The target is an Activator of Hsp90 ATPase homologue 1/2-like C-terminal domain-containing protein from a Verrucomicrobiaceae bacterium.

Target sequence: MKFLTPTTLCILAVSSQAAPVEYVQEIRVTAPPEAVWDALTMPELVKKWHMAPLQKIELKKGGRIIYARDGKVLISGTITEIEPEVKLSHTFRFGAADHPDTGTDGDTVVTYTLRQDGKDTVLKLVHSGFTEKNQTYTNVTGGWPFILKKLKVALEPAPSP

Starting binder sequence: QSSSSSSEERELRRLRAFARFAVQQLIRAIRADGDDDDEDELEDALDWYRDFMQEMLDFFQEQAEEQ

Predicted structure:
């Protein structure tokens, strides 16, 4: 006797222990990688697209990254990988670094990877480190399509007639 | 205009759920930093939620008008 959909069973079996639980999205931006990098790392540009202002970023491995509004820390993390204009990866939790409620089952990781393609940049976003695809996973990652749309719009000039 | 597209309604529902969850996390962050303050800071968080929701609705409305 066989399962009705072997493809579905294979996916579930693979994801039970080893497969990462992560959100992945790519966007194509008509801008050079330097401009996309600046939009990820410069507070004046981050505020055009991110849900929270960038209060602090130390551009080095082990540096802190802090998003805050009106002096309240909303998101905090530590930079785990950094290659200027190529890759930025940082841990992610809601609240300050010592806050007991991470908003997830532990810290997660946000990774931006930039690849130049002619006059465009392909930005790949990976939000990883979730333990399972539950309601919290959906709520935390469900905004990425809107946020990345804002990033693209902020980087591209308005279309001219 | 009869713009009852199910894909637009589904996307808007996902964004509302995200925004509601983000406000919950903002409130928890405020309380953790402010030693359980629940007065003016909570009111400010709710104002930000309304502004954020309005910004999202305006963004999608502009996209629909431009087609």
């Amino acid at each position: 006797m066989k399962f009705l959909t072997p493809t579905t069973l294979c996916i579930l079996a693979v994801s039970s222990q080893a497969a990462p639980v992560e959100y992945v999205q790519e966007i194509r931006v008509t801008a050079p990688p330097e401009a996309v990098w600046d939009a990820l790392t410069m507070p004046e540009l981050v505020k055009k697209w991110h849900m929270a202002p960038l209060q602090k970023i130390e551009l080095k491995k082990g540096g802190r990254i802090i998003y805050a509004r009106d002096g309240k820390v909303l998101i905090s993390g530590t930079i785990t990988e950094i290659e200027p204009e190529v890759k930025l990866s940082h841990t992610f939790r809601f609240g300050a670094a010592d806050h007991p409620d991470t908003g997830t089952d532990g810290d997660t990781v946000v990774t931006y990877t930039l690849r130049q393609d002619g006059k465009d940049t392909v930005l790949k976003l990976v939000h990883s480190g979730f333990t399972e695809k539950n309601q919290t996973y959906t709520n935390v990652t469900g905004g990425w399509p809107f946020i990345l749309k804002k990033l693209k719009v902020a980087l591209e000039p308005a279309p001219s007639p | 205009q009869s713009s009852s597209s199910s894909s637009e309604e589904r996307e808007l529902r996902r964004l509302r759920a995200f925004a509601r969850f983000a406000v919950q996390q903002l409130i928890r962050a405020i309380r953790a930093d402010g030693d359980d303050d629940d007065e003016d800071e909570l009111e400010d968080a709710l104002d930000w939620y309304r502004d954020f929701m309005q910004e999202m609705l305006d963004f999608f409305q502009e996209q629909a008008e431009e087609q």

All structures and outcomes here are computed predictions, with no laboratory measurement behind them.

The first step gives the binder valine in place of Gln25 and glutamate in place of Ala45, and predicted binding is weaker. Gln25 lies against the target's Phe94, while Ala45 has no regular partner. The variant cannot be placed reliably on the target, so the cause is unclear. The starting design remains the template, the best design so far, on which each step builds.

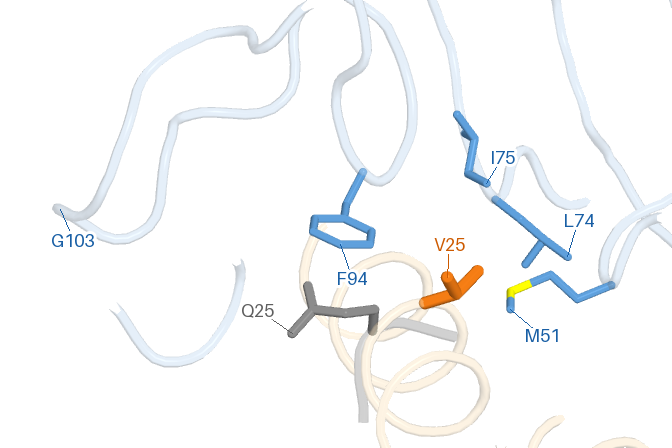
Valine (orange, new) in place of Gln25 (gray, old), with target residues in blue, including Leu74 and Phe94. Throughout, dashed lines are the polar contacts of just the one model drawn; the discussion ignores those that don't recur across predictions.

With serine in place of Ala32 and lysine in place of Met56, computed binding goes down. Ala32 rests on the target's His99, and Met56 grazes its Phe146. The variant's position is uncertain, but a charged lysine may be poor company for that nonpolar ring. Neither mutation is kept.

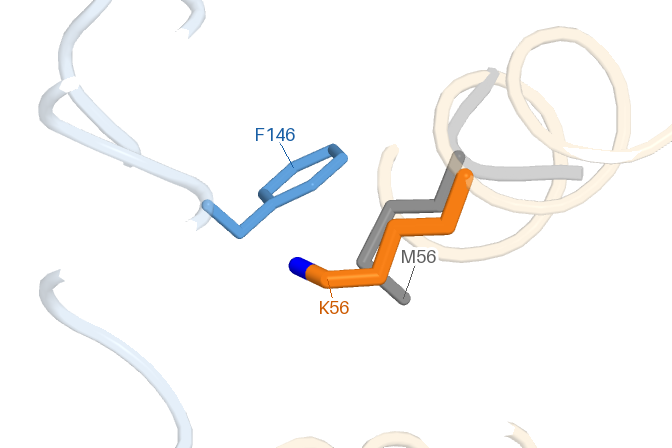
Lysine in place of Met56, beside the target's Phe146.

Phenylalanine in place of Ala17 and tyrosine in place of Phe21 make the design less likely to bind, by the model. Ala17 has no lasting contact, whereas Phe21 nestles among the target's Phe94, Asn139 and Val140. No dependable complex emerges. The added hydroxyl or the extra ring could be hard to accommodate, and the template is unchanged.

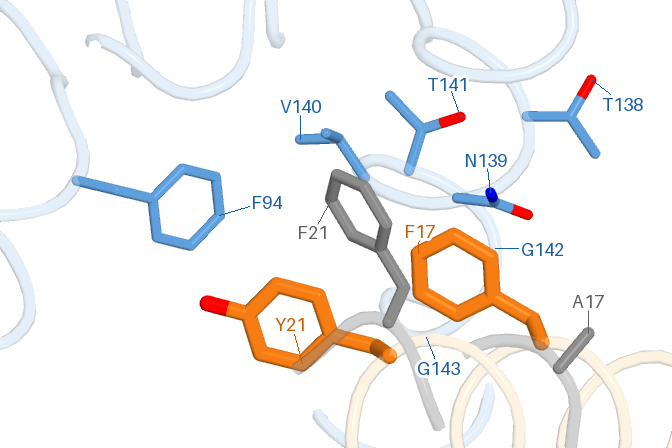
Tyrosine in place of Phe21 and phenylalanine in place of Ala17, overlaid on the template's pose near the target's Phe94, Asn139 and Val140.

Next come isoleucine in place of Ala22 and tyrosine in place of Phe60, and predicted binding is stronger. Ala22 only brushes the target's Met51, but isoleucine reaches its Leu74 and Phe94, plausibly filling a hydrophobic gap. Position 60 trades contact with the target's Phe146 for a hydrogen bond to its Lys149. Although the binder's Trp48 stops leaning on Met51, this variant becomes the template.

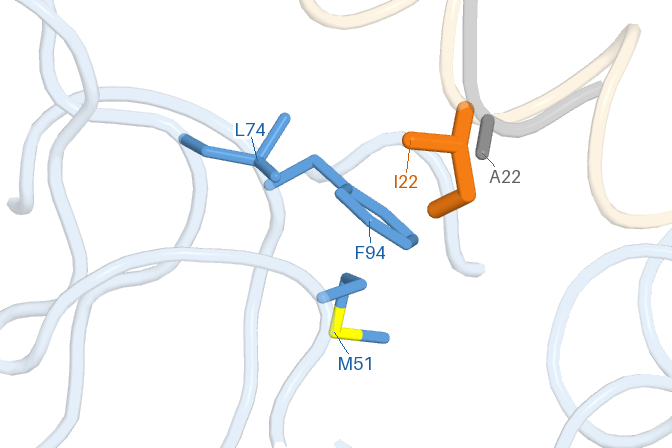
Isoleucine in place of Ala22, with the target's Met51, Leu74 and Phe94.

Serine in place of Ala17, together with glutamate in place of Phe18, sends computed binding sharply down. Ala17 merely skims the target's Asn139, but Phe18 sits among its Met51, Val140, Gly142, Gly143 and Ile147. The variant finds no convincing pose and is dropped. Burying a carboxylate in such nonpolar surroundings is costly, which makes glutamate the likelier cause.

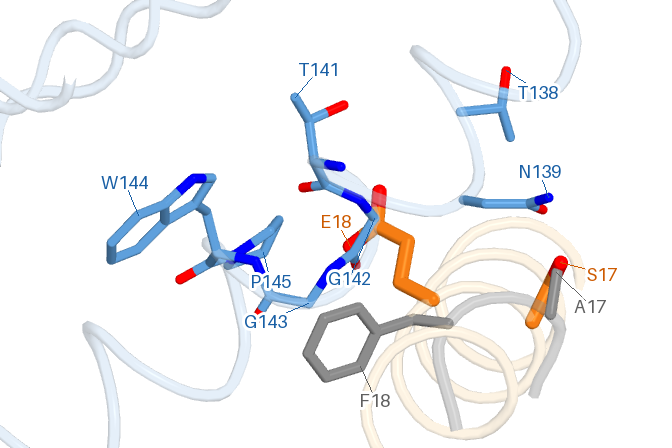
Glutamate in place of Phe18 and serine in place of Ala17, overlaid on the template's pose near the target's Asn139, Gly142 and Gly143.

With alanine in place of Leu15 and serine in place of Asp44, the design is more likely to bind, by the model. Leu15 lies against the target's Gly143 and Phe146, while alanine just reaches its Gly142. Asp44 sits near the target's Asp70, a like charge, and serine turns that probable repulsion into a hydrogen bond. The binder's Leu26 loses the target's Leu74, but both mutations enter the template.

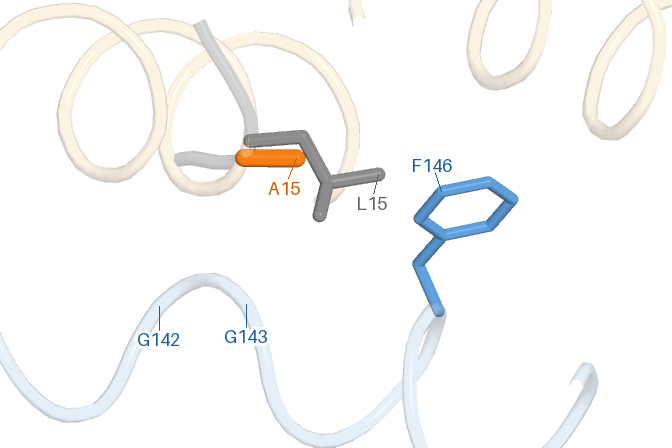
Alanine in place of Leu15, near the target's Gly142, Gly143 and Phe146.

Predicted binding is much weaker with glutamine in place of Phe21 and alanine in place of Leu26. The template's Phe21 meets the target's Phe94, Gly103, Asn139 and Val140, and Leu26 meets its Arg69. The variant has no trustworthy placement, perhaps because both mutations remove hydrophobic surface, and it is discarded.

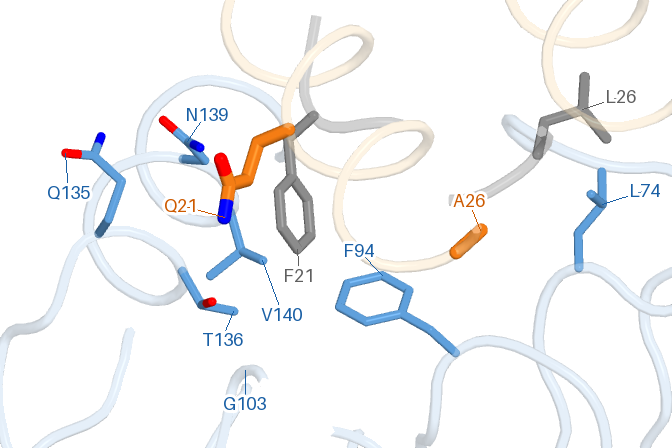
Glutamine in place of Phe21 and alanine in place of Leu26, with the target's Leu74, Phe94, Asn139 and Val140.

The next step combines proline in place of Ala15, leucine in place of Phe18 and aspartate in place of Ala32, and computed binding goes down. Positions 15 and 32 keep their faint contacts, though proline tends to disturb a helix. Leu18 meets the target's Asn139 instead of filling the phenylalanine's pocket. The binder gains some contacts through Phe52 and Tyr60, but its Gln25, Arg28 and Ser44 let go of the target's Phe94, Asp101 and Asp70, respectively. The template stays.

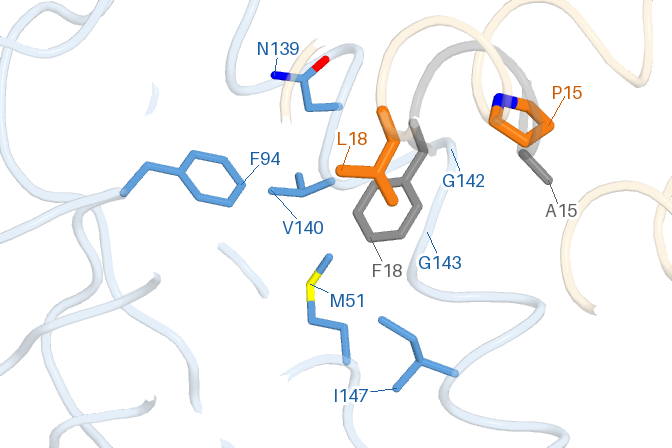
Leucine in place of Phe18 and proline in place of Ala15, near the target's Met51, Asn139, Gly142 and Ile147.

Lysine in place of Ala15 and histidine in place of Ser44 leave the design far less likely to bind, by the model. Lysine gives up alanine's light touch on the target's Gly142, and the binder's Phe18 loses the target's Met51. Histidine still hydrogen-bonds to the target's Asp70, so that bond alone seems insufficient. The contacts do not fully explain so large a drop, and both mutations are set aside.

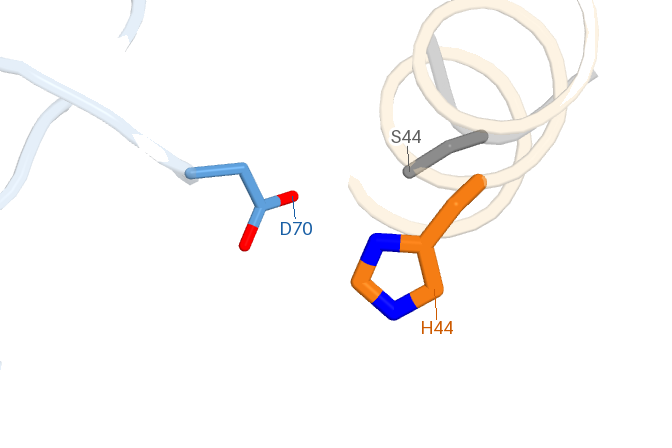
Histidine in place of Ser44, beside the target's Asp70.

With glutamate in place of Asp40 and alanine in place of Met56, computed binding goes up. Neither acid at position 40 holds a target contact, and alanine meets the target's Phe146 as methionine does. The binder's Leu26 regains the target's Leu74. Contacts explain little here, though both new residues favor helices and alanine may allow a closer fit. Both are carried forward.

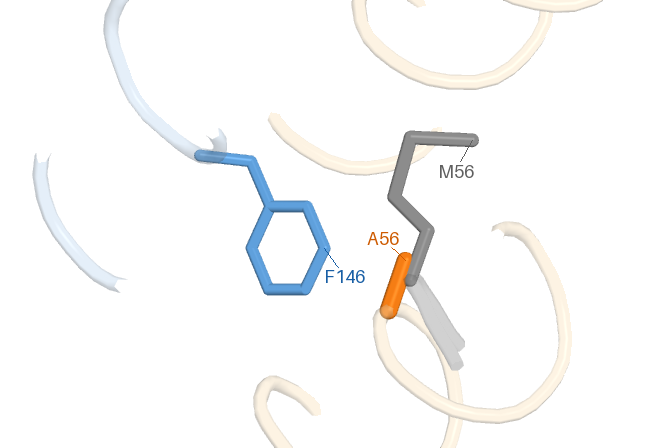
Alanine in place of Met56, beside the target's Phe146.

Isoleucine in place of Glu11, glutamate in place of Arg14 and lysine in place of Glu41 make predicted binding much weaker. Position 11 loses its faint contact with the target's Pro145 and Lys149, and position 14 loosens against its Gly142. Lys41 sets a positive charge beside the target's Lys72, where glutamate is a natural partner, so repulsion probably contributes. The binder's Ser44 also loses its hydrogen bond. Despite new contacts with the target's Met51, the variant is rejected.

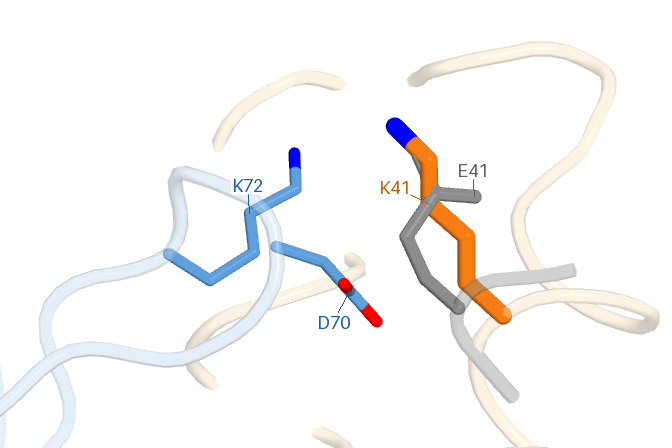
Lysine in place of Glu41, with the target's Asp70 and Lys72.

Computed binding falls steeply with proline in place of Ser44, leucine in place of Phe52 and arginine in place of Glu55. No reliable complex is predicted, and each mutation is suspect. Proline cannot make serine's hydrogen bond to the target's Asp70, and leucine offers less surface to its Phe146 and Ile147. Arginine reverses the charge that pairs with its Lys150. None is kept.

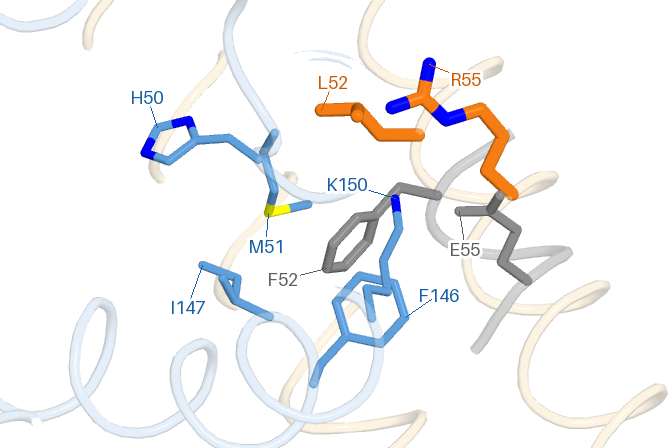
Leucine in place of Phe52 and arginine in place of Glu55, near the target's Phe146, Ile147 and Lys150.

Glycine in place of Arg14 and isoleucine in place of Ala29 give stronger predicted binding. Ala29 only grazes the target's Lys72 and Val73, whereas isoleucine settles against its Lys72, Leu74 and Gly95. Glycine makes lighter contact than arginine near the target's Gly142, but may let the helix approach, since the binder's Ala15 gains a backbone hydrogen bond to that residue. The binder's Asp35 and Glu41 also form salt bridges with Lys72. This is the new template.

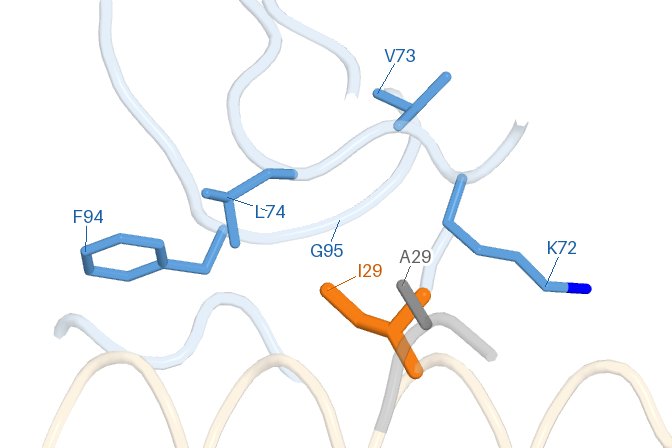
Isoleucine in place of Ala29, with the target's Lys72, Leu74 and Gly95.

With serine in place of Glu11 and methionine in place of Ile29, the model rates the design less likely to bind. Serine forfeits the contact with the target's Pro145 and the salt bridge to its Lys149. Methionine keeps the target's Gly95 but misses its Lys72 and Leu74, suggesting that isoleucine's branched shape fits better. The binder's Arg28 also loses a hydrogen bond to the backbone of the target's Phe94, and the template stands.

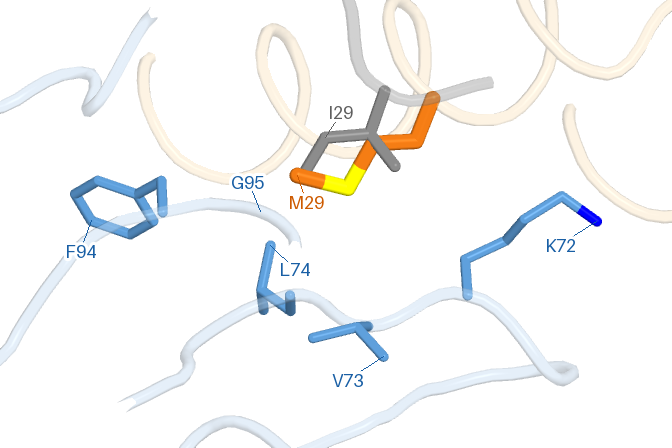
Methionine in place of Ile29, near the target's Lys72, Leu74 and Gly95.

Tryptophan in place of Gly14 and serine in place of Phe21 bring computed binding far down. The variant's pose is unresolved. Tryptophan may crowd the target's Gly142 and Gly143, while serine would leave a gap beside its Phe94, Asn139 and Val140. Both are dropped.

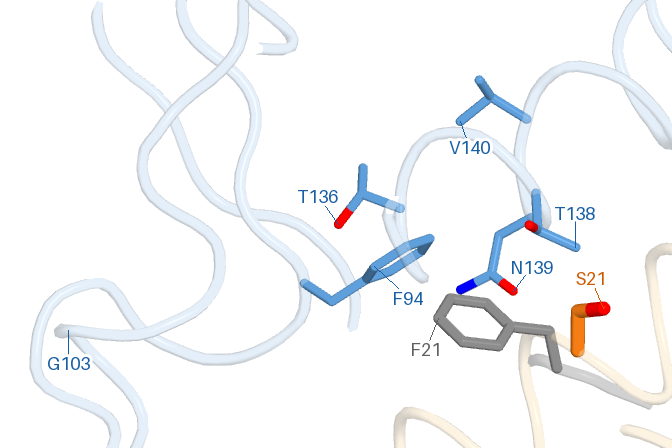
Serine in place of Phe21, with the target's Phe94, Asn139 and Val140.

With methionine in place of Leu26, leucine in place of Glu41 and tyrosine in place of Phe52, predicted binding is stronger. Methionine preserves the contact with the target's Leu74, and Leu41 exchanges a salt bridge to its Lys72 for contact with its Asp70. Tyrosine keeps the target's Phe146 and adds its Met51. The binder's Ile22 also reaches Met51, and its Ala15 trades the backbone hydrogen bond for contact with Phe146. Fuller packing may outweigh the lost polar bonds, and all three mutations join the template.

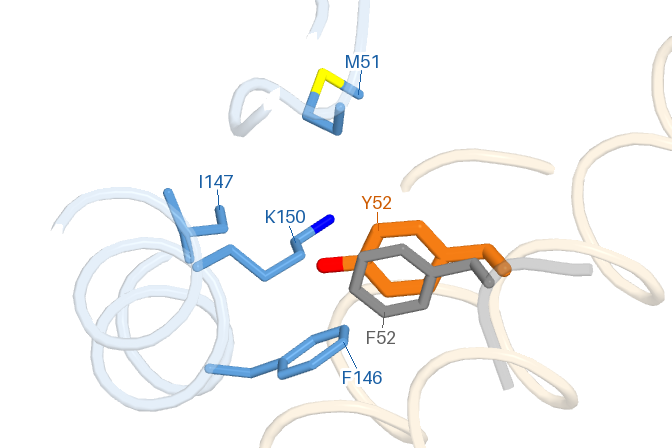
Tyrosine in place of Phe52, with the target's Met51 and Phe146.

Tryptophan in place of Ser44 and isoleucine in place of Ala56 lower computed binding. Tryptophan spreads over the target's Arg69, Asp70 and Lys72 and still bonds to Asp70, but lacks serine's hydrogen bonds to Arg69. Isoleucine meets the target's Phe146 as alanine does. The binder's Ile29 and Asp35 lose Lys72, and its Trp48 loses a hydrogen bond to the backbone of the target's Met51. The added bulk may shift the helices, and neither mutation is retained.

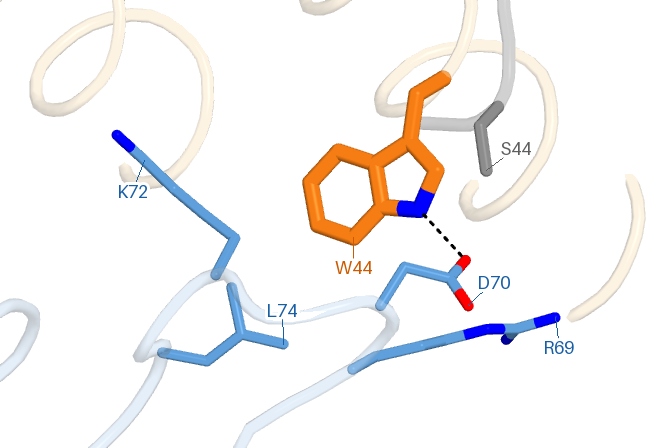
Tryptophan in place of Ser44, with the target's Arg69, Asp70 and Lys72.

Arginine in place of Ala17, leucine in place of Gln25 and glutamate in place of Gln63 leave predicted binding essentially unchanged. Arg17 reaches the target's Thr138, Leu25 adds its Asp101 while keeping its Phe94, and Glu63 forms a salt bridge with its Lys149. However, the binder's Arg28 loses its backbone hydrogen-bond partners, Phe94 and Asp101. Gains and losses appear to cancel, so the template stays.

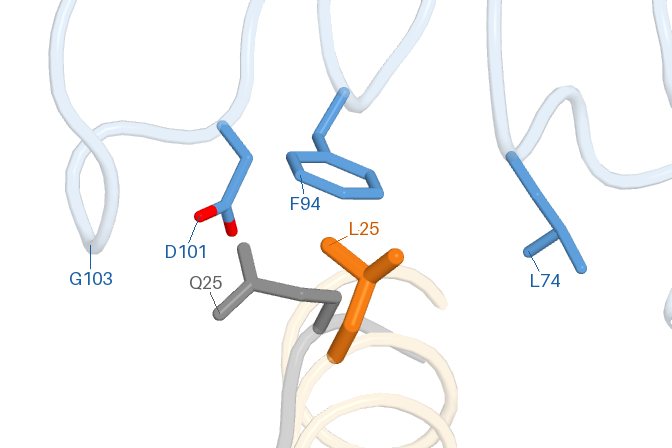
Leucine in place of Gln25, near the target's Phe94 and Asp101.

The best design overall is this template, which carries Gly14, Ala15, Ile22, Met26, Ile29, Glu40, Leu41, Ser44, Tyr52, Ala56 and Tyr60. Its interface is confidently modelled, and its predicted binding is much stronger than that of the starting design.

Final binder sequence: QSSSSSSEERELRGARAFARFIVQQMIRIIRADGDDDDEELLESALDWYRDYMQEALDFYQEQAEEQ

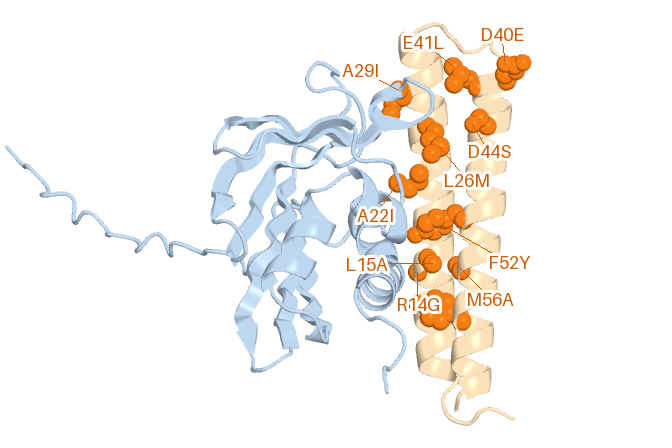
The final complex, with the target pale blue, the binder pale orange and side chains that differ from the start as orange spheres.

Because the mutations come in groups, the lessons about single positions are inferences. The predictions favor a hydrophobic core on the binder's first helix: Phe18 against the target's Met51, Val140 and Ile147, and Phe21 against its Phe94, Asn139 and Val140. Every variant replacing either ring has weaker predicted binding. Isoleucines at 22 and 29, with Met26, extend this core over the target's Phe94 and Leu74. On the second helix, aromatic residues at 52, 59 and 60 surround the target's Phe146, and Trp48 lies by its Met51 and Arg69.

Small side chains are favored at binder positions 14 and 15, near the target's Gly142 and Gly143, and at 56, beside its Phe146. Position 44 suits serine, a small hydrogen-bonding partner for the target's Arg69 and Asp70. Around the edge, the binder's Glu11, Glu55 and Arg28 pair with the target's Lys149, Lys150 and Asp101, respectively, and its Asp33 and Asp35 pair with Lys72. The predictions disfavor like charges facing each other, polar residues at the core phenylalanines, proline within the helices, and bulk where a small residue already fits.